# Side-chain substitutions in a minibinder designed against ribosomal protein eL31

The target is large ribosomal subunit protein eL31 from the TACK group.

Target sequence: MAEERKIFLRLGRIVREKYPRRRRAAGEVRTIRRIVARIMKIDQEKVKIDPLLNEIIWSRGNNPPRRLRISVEYDEEEGLATVKPLFE

Starting minibinder sequence: MKNFEEVLKKFKEAKEKAKEEDPDFFEILKEILKNIKSFESMSLDEMEDYIEFLYVKANEDFLSEEERELIFDLIDFLEDEYVEKKKEKQ

All structures and outcomes described here are computed, reflecting the predicted quality of the interface, and none has been tested by experiment.

1. The first step combines p.Asp49Trp, p.Glu79Asn and p.Lys86Glu. In the binder, Asp49 of helix 3 forms a salt bridge with target Arg38. On helix 4, Glu79 grazes target Arg10, Arg13 and Ile14, while Lys86 rests against target Glu17. The variant ranks far lower, and the starting design remains the parent sequence. No reliable binding arrangement emerges. Losing a salt bridge and placing an acid beside Glu17 are both plausible costs, but they cannot be separated.

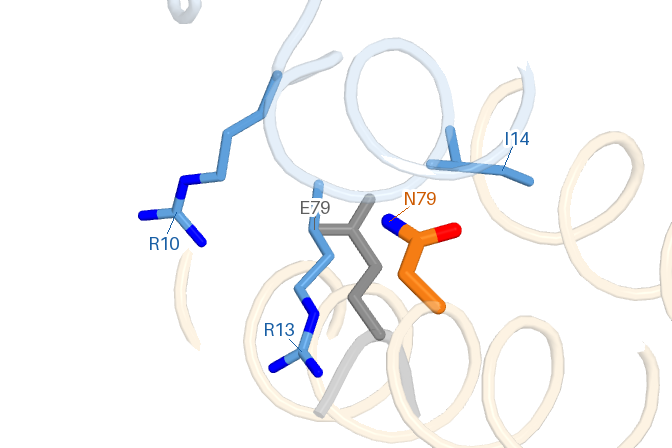
The p.Glu79Asn site with target Arg10, Arg13 and Ile14, showing the old side chain in gray, the new one in orange and target residues in blue. Dashes in these pictures mark polar contacts in a single prediction; only those that persist from model to model count as bonds in the text.

2. Helix 4 receives p.Phe72Ile, p.Glu79Leu and p.Asp80Asn. Binder Phe72 lies against target Phe8 and Arg10, Glu79 makes only glancing contact, and Asp80 pairs with target Arg13. Together the substitutions are predicted to destabilize the complex severely, and they are discarded. The binder can no longer be placed with confidence. Removing acids from an arginine-rich surface may be responsible, although the changed shape at position 72 could also contribute.

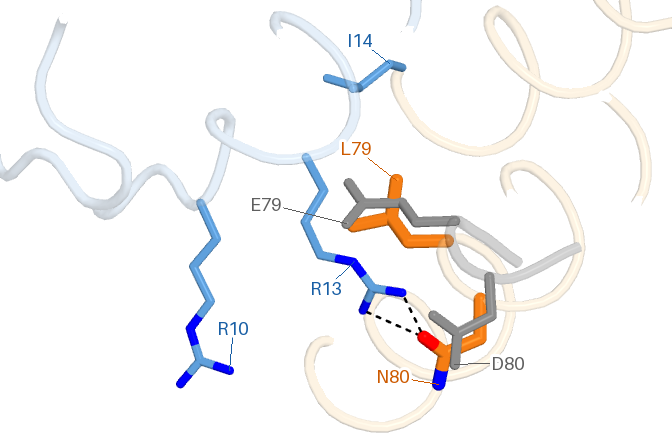
Substitutions p.Glu79Leu and p.Asp80Asn beside target Arg10, Arg13 and Ile14.

3. The substitution p.Asn59Asp alters a helix 3 residue that contacts target Ile7, Phe8 and Ile39. Asn59 also hydrogen-bonds to the backbone of target Phe8 and shares a backbone hydrogen bond with target Arg5. The design ranks far lower and is not kept. With no dependable model of the complex, the explanation rests on chemistry. Aspartate has nearly the shape of asparagine but cannot donate a side-chain hydrogen bond, and its charge probably suits this partly hydrophobic site poorly.

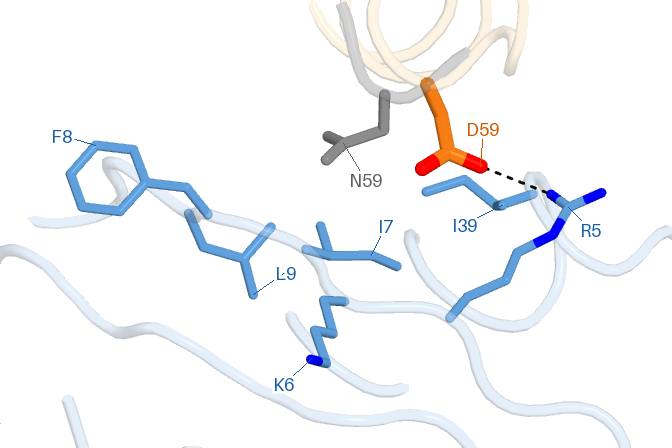
The p.Asn59Asp site with target residues Arg5 to Leu9 and Ile39.

4. Here p.Glu79Leu is tested alone, replacing the binder glutamate that brushes target Arg10, Arg13 and Ile14. The result ranks lower, so the parent sequence stands. Leu79 settles against Ile14, and binder Lys86 gains a hydrogen bond to the backbone of target Glu17. However, binder Tyr82 loses Ile14 and binder Val83 loses Arg13. The new hydrophobic contact seems to displace existing packing while removing a charge suited to the nearby arginines.

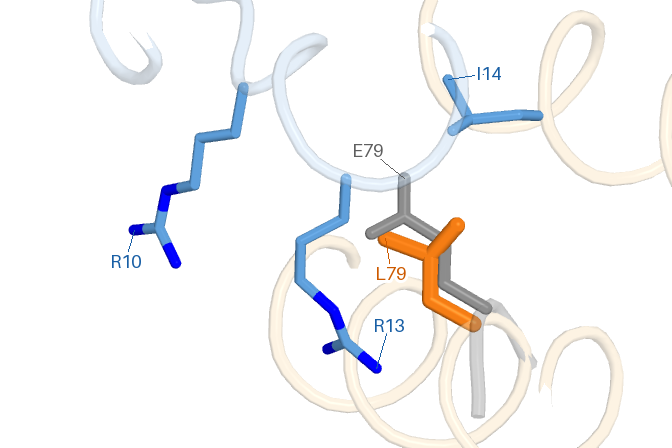
Substitution p.Glu79Leu next to target Arg10, Arg13 and Ile14.

5. This step pairs p.Asn59Leu with p.Lys86His. Binder Asn59 hydrogen-bonds to the target strand at Phe8, and Lys86 touches target Glu17. A large destabilization of the complex is predicted, and neither substitution is retained. The binder again lacks a trustworthy placement. Histidine may share the blame, but leucine, like aspartate in step 3, lacks the amide that this site appears to need.

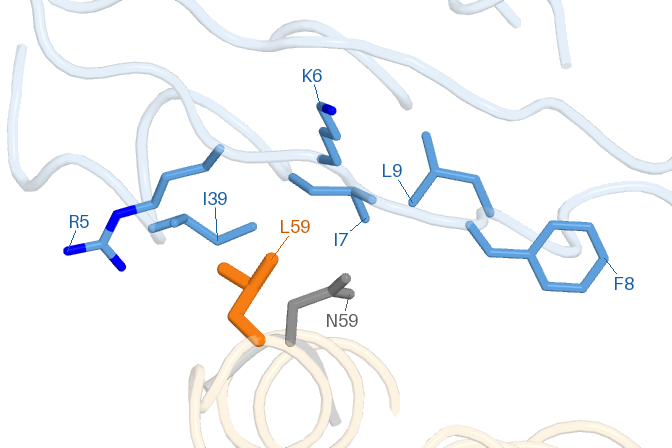
The p.Asn59Leu site with target residues Arg5 to Leu9 and Ile39.

6. The next variant carries p.Glu52Asp, p.Asp61Glu and p.Lys86Ser. Binder Glu52, on helix 3, lies against target Arg34 and Ile35 and forms salt bridges with Arg34 and Arg38. The loop residue Asp61 scarcely reaches target Arg5, and Lys86 leans on target Glu17. This design ranks higher and becomes the parent sequence. Asp52 keeps the Arg34 bridge and Ile35 contact but gives up Arg38, the longer Glu61 reaches Arg5, and Ser86 hydrogen-bonds to Glu17. Binder Glu48 also gains a bridge to Arg34, and Glu79 now packs against target Ile14. Better-matched side-chain lengths may explain the gain, though no single substitution can be credited.

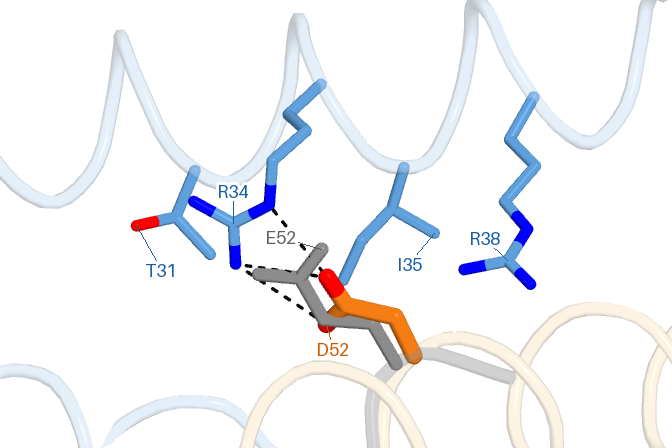
Substitution p.Glu52Asp among target Thr31, Arg34, Ile35 and Arg38.

7. Adjacent helix 3 residues are changed by p.Glu48Gly and p.Asp49Gly. Binder Glu48 lies against target Lys18 and bridges to both Lys18 and Arg34, while Asp49 pairs with target Arg38. The variant falls far below the parent sequence and is dropped. Gly48 makes no lasting contact and Gly49 only skims Arg38. A new bridge from binder Asp76 to target Arg66 does not compensate. The lost charge pairs are the likely cause, perhaps compounded by the poor helix propensity of glycine.

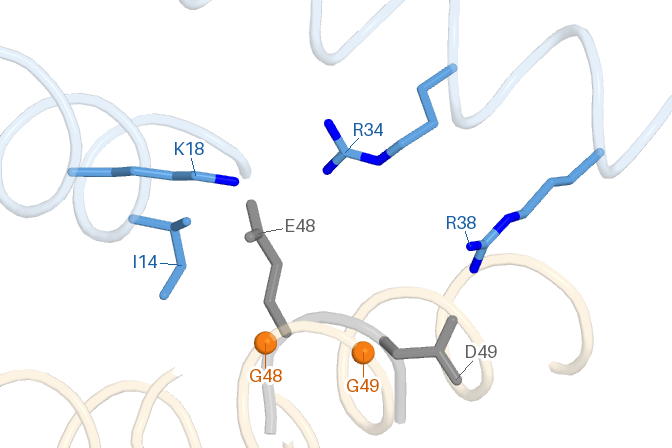
Substitutions p.Glu48Gly and p.Asp49Gly with target Ile14, Lys18, Arg34 and Arg38.

8. The substitutions p.Tyr55Asn and p.Glu67Asn are made together. Binder Tyr55, on helix 3, contacts target Leu9, Arg10, Leu11 and Ile35 and hydrogen-bonds to the Arg10 backbone. Glu67, on helix 4, has no persistent partner on the target. The pair is predicted to stabilize the complex and is carried forward. Asn55 preserves the hydrogen bond and the Leu9 and Ile35 contacts, while Asn67 stays clear of the target. Binder Glu48 gains target Ile14, Ile75 gains Arg10, and Asp76 trades a backbone hydrogen bond with Arg13 for a bridge to Arg66. The smaller residue at 55 may let the helices settle closer, although its effect is not isolated.

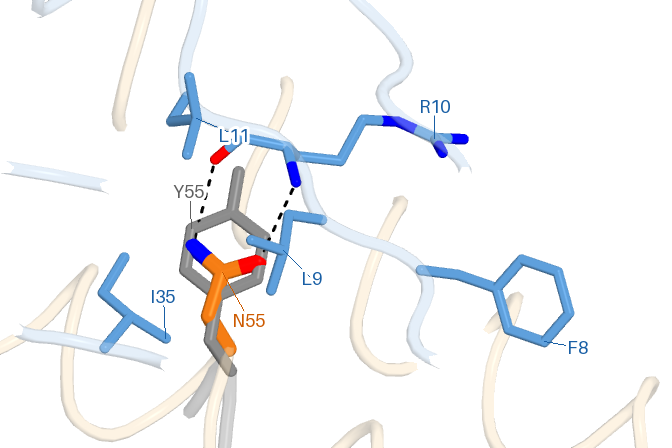
Substitution p.Tyr55Asn beside target residues Phe8 to Leu11 and Ile35.

9. In p.Phe72Leu, an aliphatic side chain replaces the helix 4 ring that lies on target Phe8 and Arg10. The design ranks higher and is adopted as the parent sequence. Leu72 keeps the same partners. Further along the helix, binder Glu79 gains contact with target Leu11 and hydrogen bonds to the backbone of Gly12 and Ile14, while Asp76 loses its Arg66 bridge. Leucine probably allows helix 4 to sit more snugly. The isoleucine of step 2 came with other substitutions, so it says little about whether any aliphatic residue would serve.

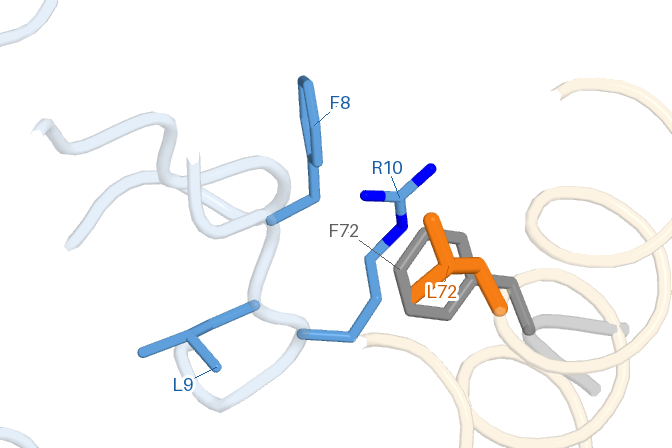
Substitution p.Phe72Leu against target Phe8, Leu9 and Arg10.

10. The substitution p.Tyr82Arg changes a helix 4 residue that covers target Ile14 and Glu17. It is predicted to destabilize the complex and is set aside. Arg82 forms a salt bridge with Glu17 but no longer touches Ile14. Binder Ile51 also loses Ile14, and Glu79 loses target Leu11 and its Gly12 hydrogen bond, though Asp76 gains a bridge to target Arg67. Hydrophobic cover for Ile14 appears to be worth more than the added charge pairs.

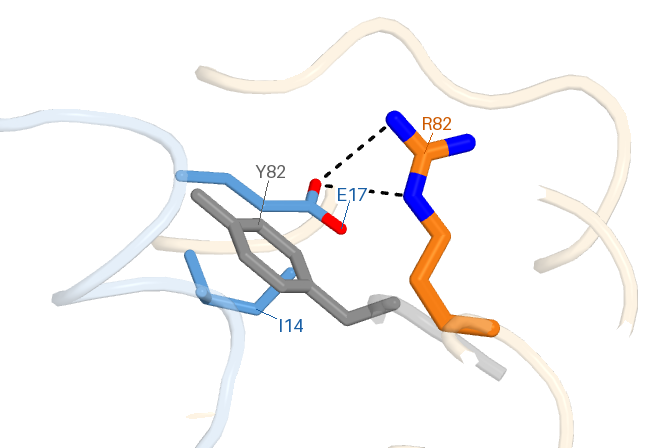
Substitution p.Tyr82Arg near target Ile14 and Glu17, with the old binder laid onto the new pose.

11. Shorter side chains enter through p.Asp52Ser, p.Ile75Val and p.Glu79Asp. Binder Asp52 engages target Arg34 and Ile35, and Ile75 rests on target Arg10. Glu79 lies along target Leu11, Arg13 and Ile14, hydrogen-bonding to the backbone from Gly12 to Ile14. The variant ranks far lower, leaving the parent sequence in place. Ser52 exchanges its former contacts for a hydrogen bond to Arg38, and Val75 still touches Arg10. Asp79 gains bridges to Arg13 and Arg66 but loses the Gly12 hydrogen bond and the packing on Leu11 and Ile14, while binder Asp80 loses Arg66. New salt bridges apparently cannot replace a close fit, though the cost cannot be assigned to one position.

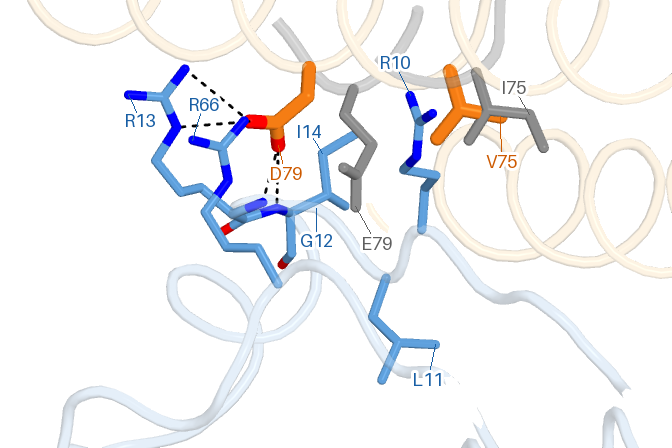
Substitutions p.Glu79Asp and p.Ile75Val with target residues Arg10 to Ile14 and Arg66.

12. The substitution p.Glu65Asp shortens a helix 4 acid that has no sustained contact with the target. The ranking is essentially unchanged, and the parent sequence is kept. Asp65 likewise stays away from the target, which probably explains the indifference.

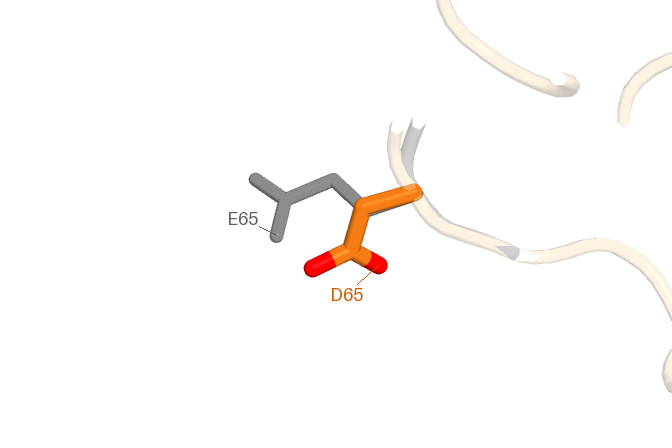
The p.Glu65Asp site, with no target residue near enough to be drawn.

13. With p.Glu81Leu, a hydrophobic residue replaces another helix 4 acid that lacks a regular target partner. The variant ranks about level with the parent sequence and is not adopted. Leu81 makes no lasting contact either, suggesting that charge matters little on this side of the helix.

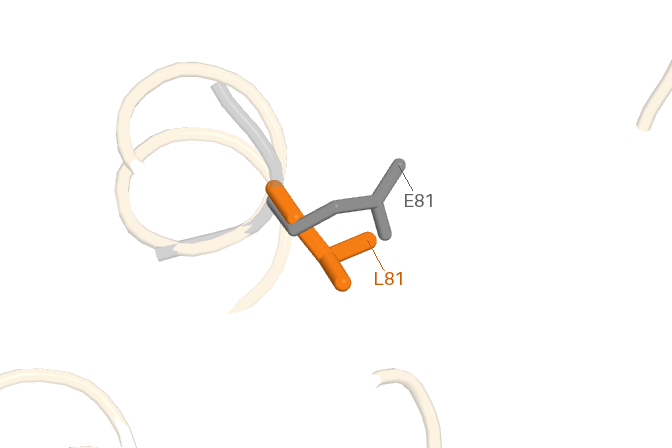
The p.Glu81Leu site, with no target residue close enough to show.

14. This step joins p.Glu79Arg with p.Gln90Lys. Binder Glu79 hydrogen-bonds to the target backbone from Gly12 to Ile14, whereas the terminal Gln90 only grazes target Glu17. The design ranks lower and is not carried forward. Arg79 bonds to the backbone of target Leu11 instead and brings its positive charge close to target Arg66. Lys90 brushes target Lys18, which binder Glu48 no longer engages. Repulsion and the loss of the glutamate's hydrogen bonds are likely causes, although Lys90 may contribute.

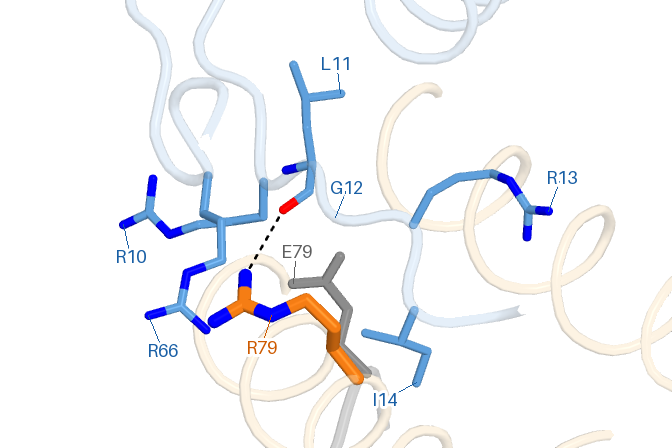
Substitution p.Glu79Arg with target residues Arg10 to Ile14 and Arg66.

15. Helix 4 takes p.Leu72Met, p.Asp80Asn and p.Ser86Asn. Binder Leu72 contacts target Phe8 and Arg10, Asp80 bridges to target Arg13 and Arg66, and Ser86 hydrogen-bonds to target Glu17. The combination is predicted to destabilize the complex, so the parent sequence stays. Met72 and Asn86 keep their predecessors' partners, but Asn80 retains only a hydrogen bond to Arg13. Binder Glu79 loses target Leu11 and its bonds to the Gly12 and Arg13 backbone. Neutralizing position 80 is a plausible cause, as is a shift of the helix around methionine.

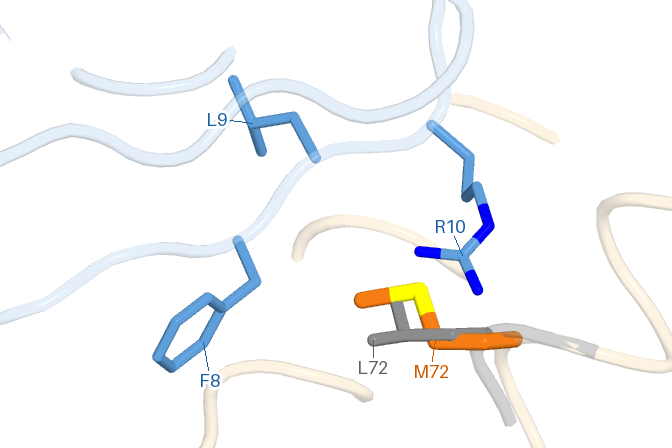
Substitution p.Leu72Met against target Phe8, Leu9 and Arg10.

16. The substitution p.Asp22Ala removes an acid from a binder loop that makes no consistent contact with the target. The ranking hardly moves, and the parent sequence is retained. Ala22 also stays out of the interface. Binder Asp80 loses its bridge to target Arg66, a change that the contacts do not explain and that seems to cost little.

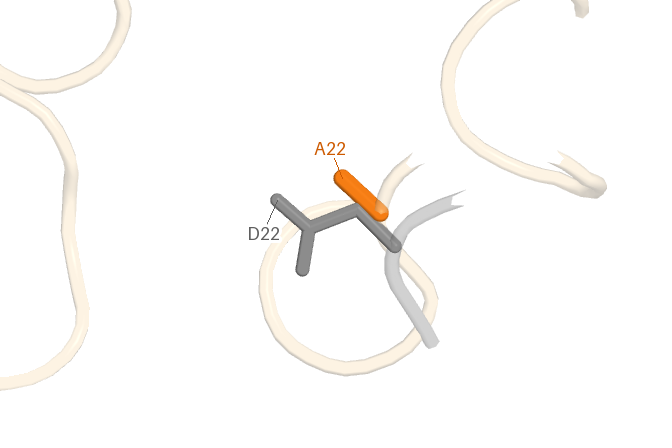
The p.Asp22Ala site, with no target residue within drawing range.

The best design overall is the one from step 9, carrying p.Glu52Asp, p.Tyr55Asn, p.Asp61Glu, p.Glu67Asn, p.Phe72Leu and p.Lys86Ser. It ranks far higher than the starting design, and its interface is predicted with confidence.

Final sequence: MKNFEEVLKKFKEAKEKAKEEDPDFFEILKEILKNIKSFESMSLDEMEDYIDFLNVKANEEFLSEENRELILDLIDFLEDEYVEKSKEKQ

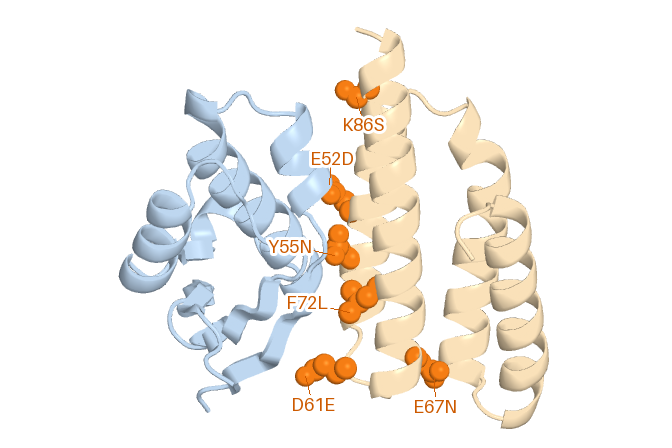
The whole final complex, with the target in pale blue, the binder in pale orange and side chains that differ from the start as orange spheres.

Against eL31, the predictions favor a binder whose helices 3 and 4 combine acidic side chains, hydrogen bonds to the target backbone and closely fitted hydrophobic contacts. The clearest preferences, each supported by a single substitution, are for asparagine at 59 against the target strand, leucine at 72 on Phe8 and Arg10, glutamate at 79 beside Gly12 to Ile14, and tyrosine at 82 over Ile14. Combined substitutions support acids at binder positions 48 and 52 for target Lys18 and Arg34, at 61 for Arg5 and at 80 for Arg13. They also support compact polar residues, with asparagine at 55 by the Arg10 backbone and serine at 86 by Glu17. In the final model, binder Glu69 and Asp76 pair with Arg10, while Ile51, Val56 and Ile75 add hydrophobic packing. The predictions disfavor replacing the Asn59 amide, stripping the acids from positions 48 and 49 together, placing a positive charge near target Arg66, and trading packing on Ile14 for a salt bridge. The substitutions tried at binder positions 22, 65 and 81, away from the interface, make little predicted difference.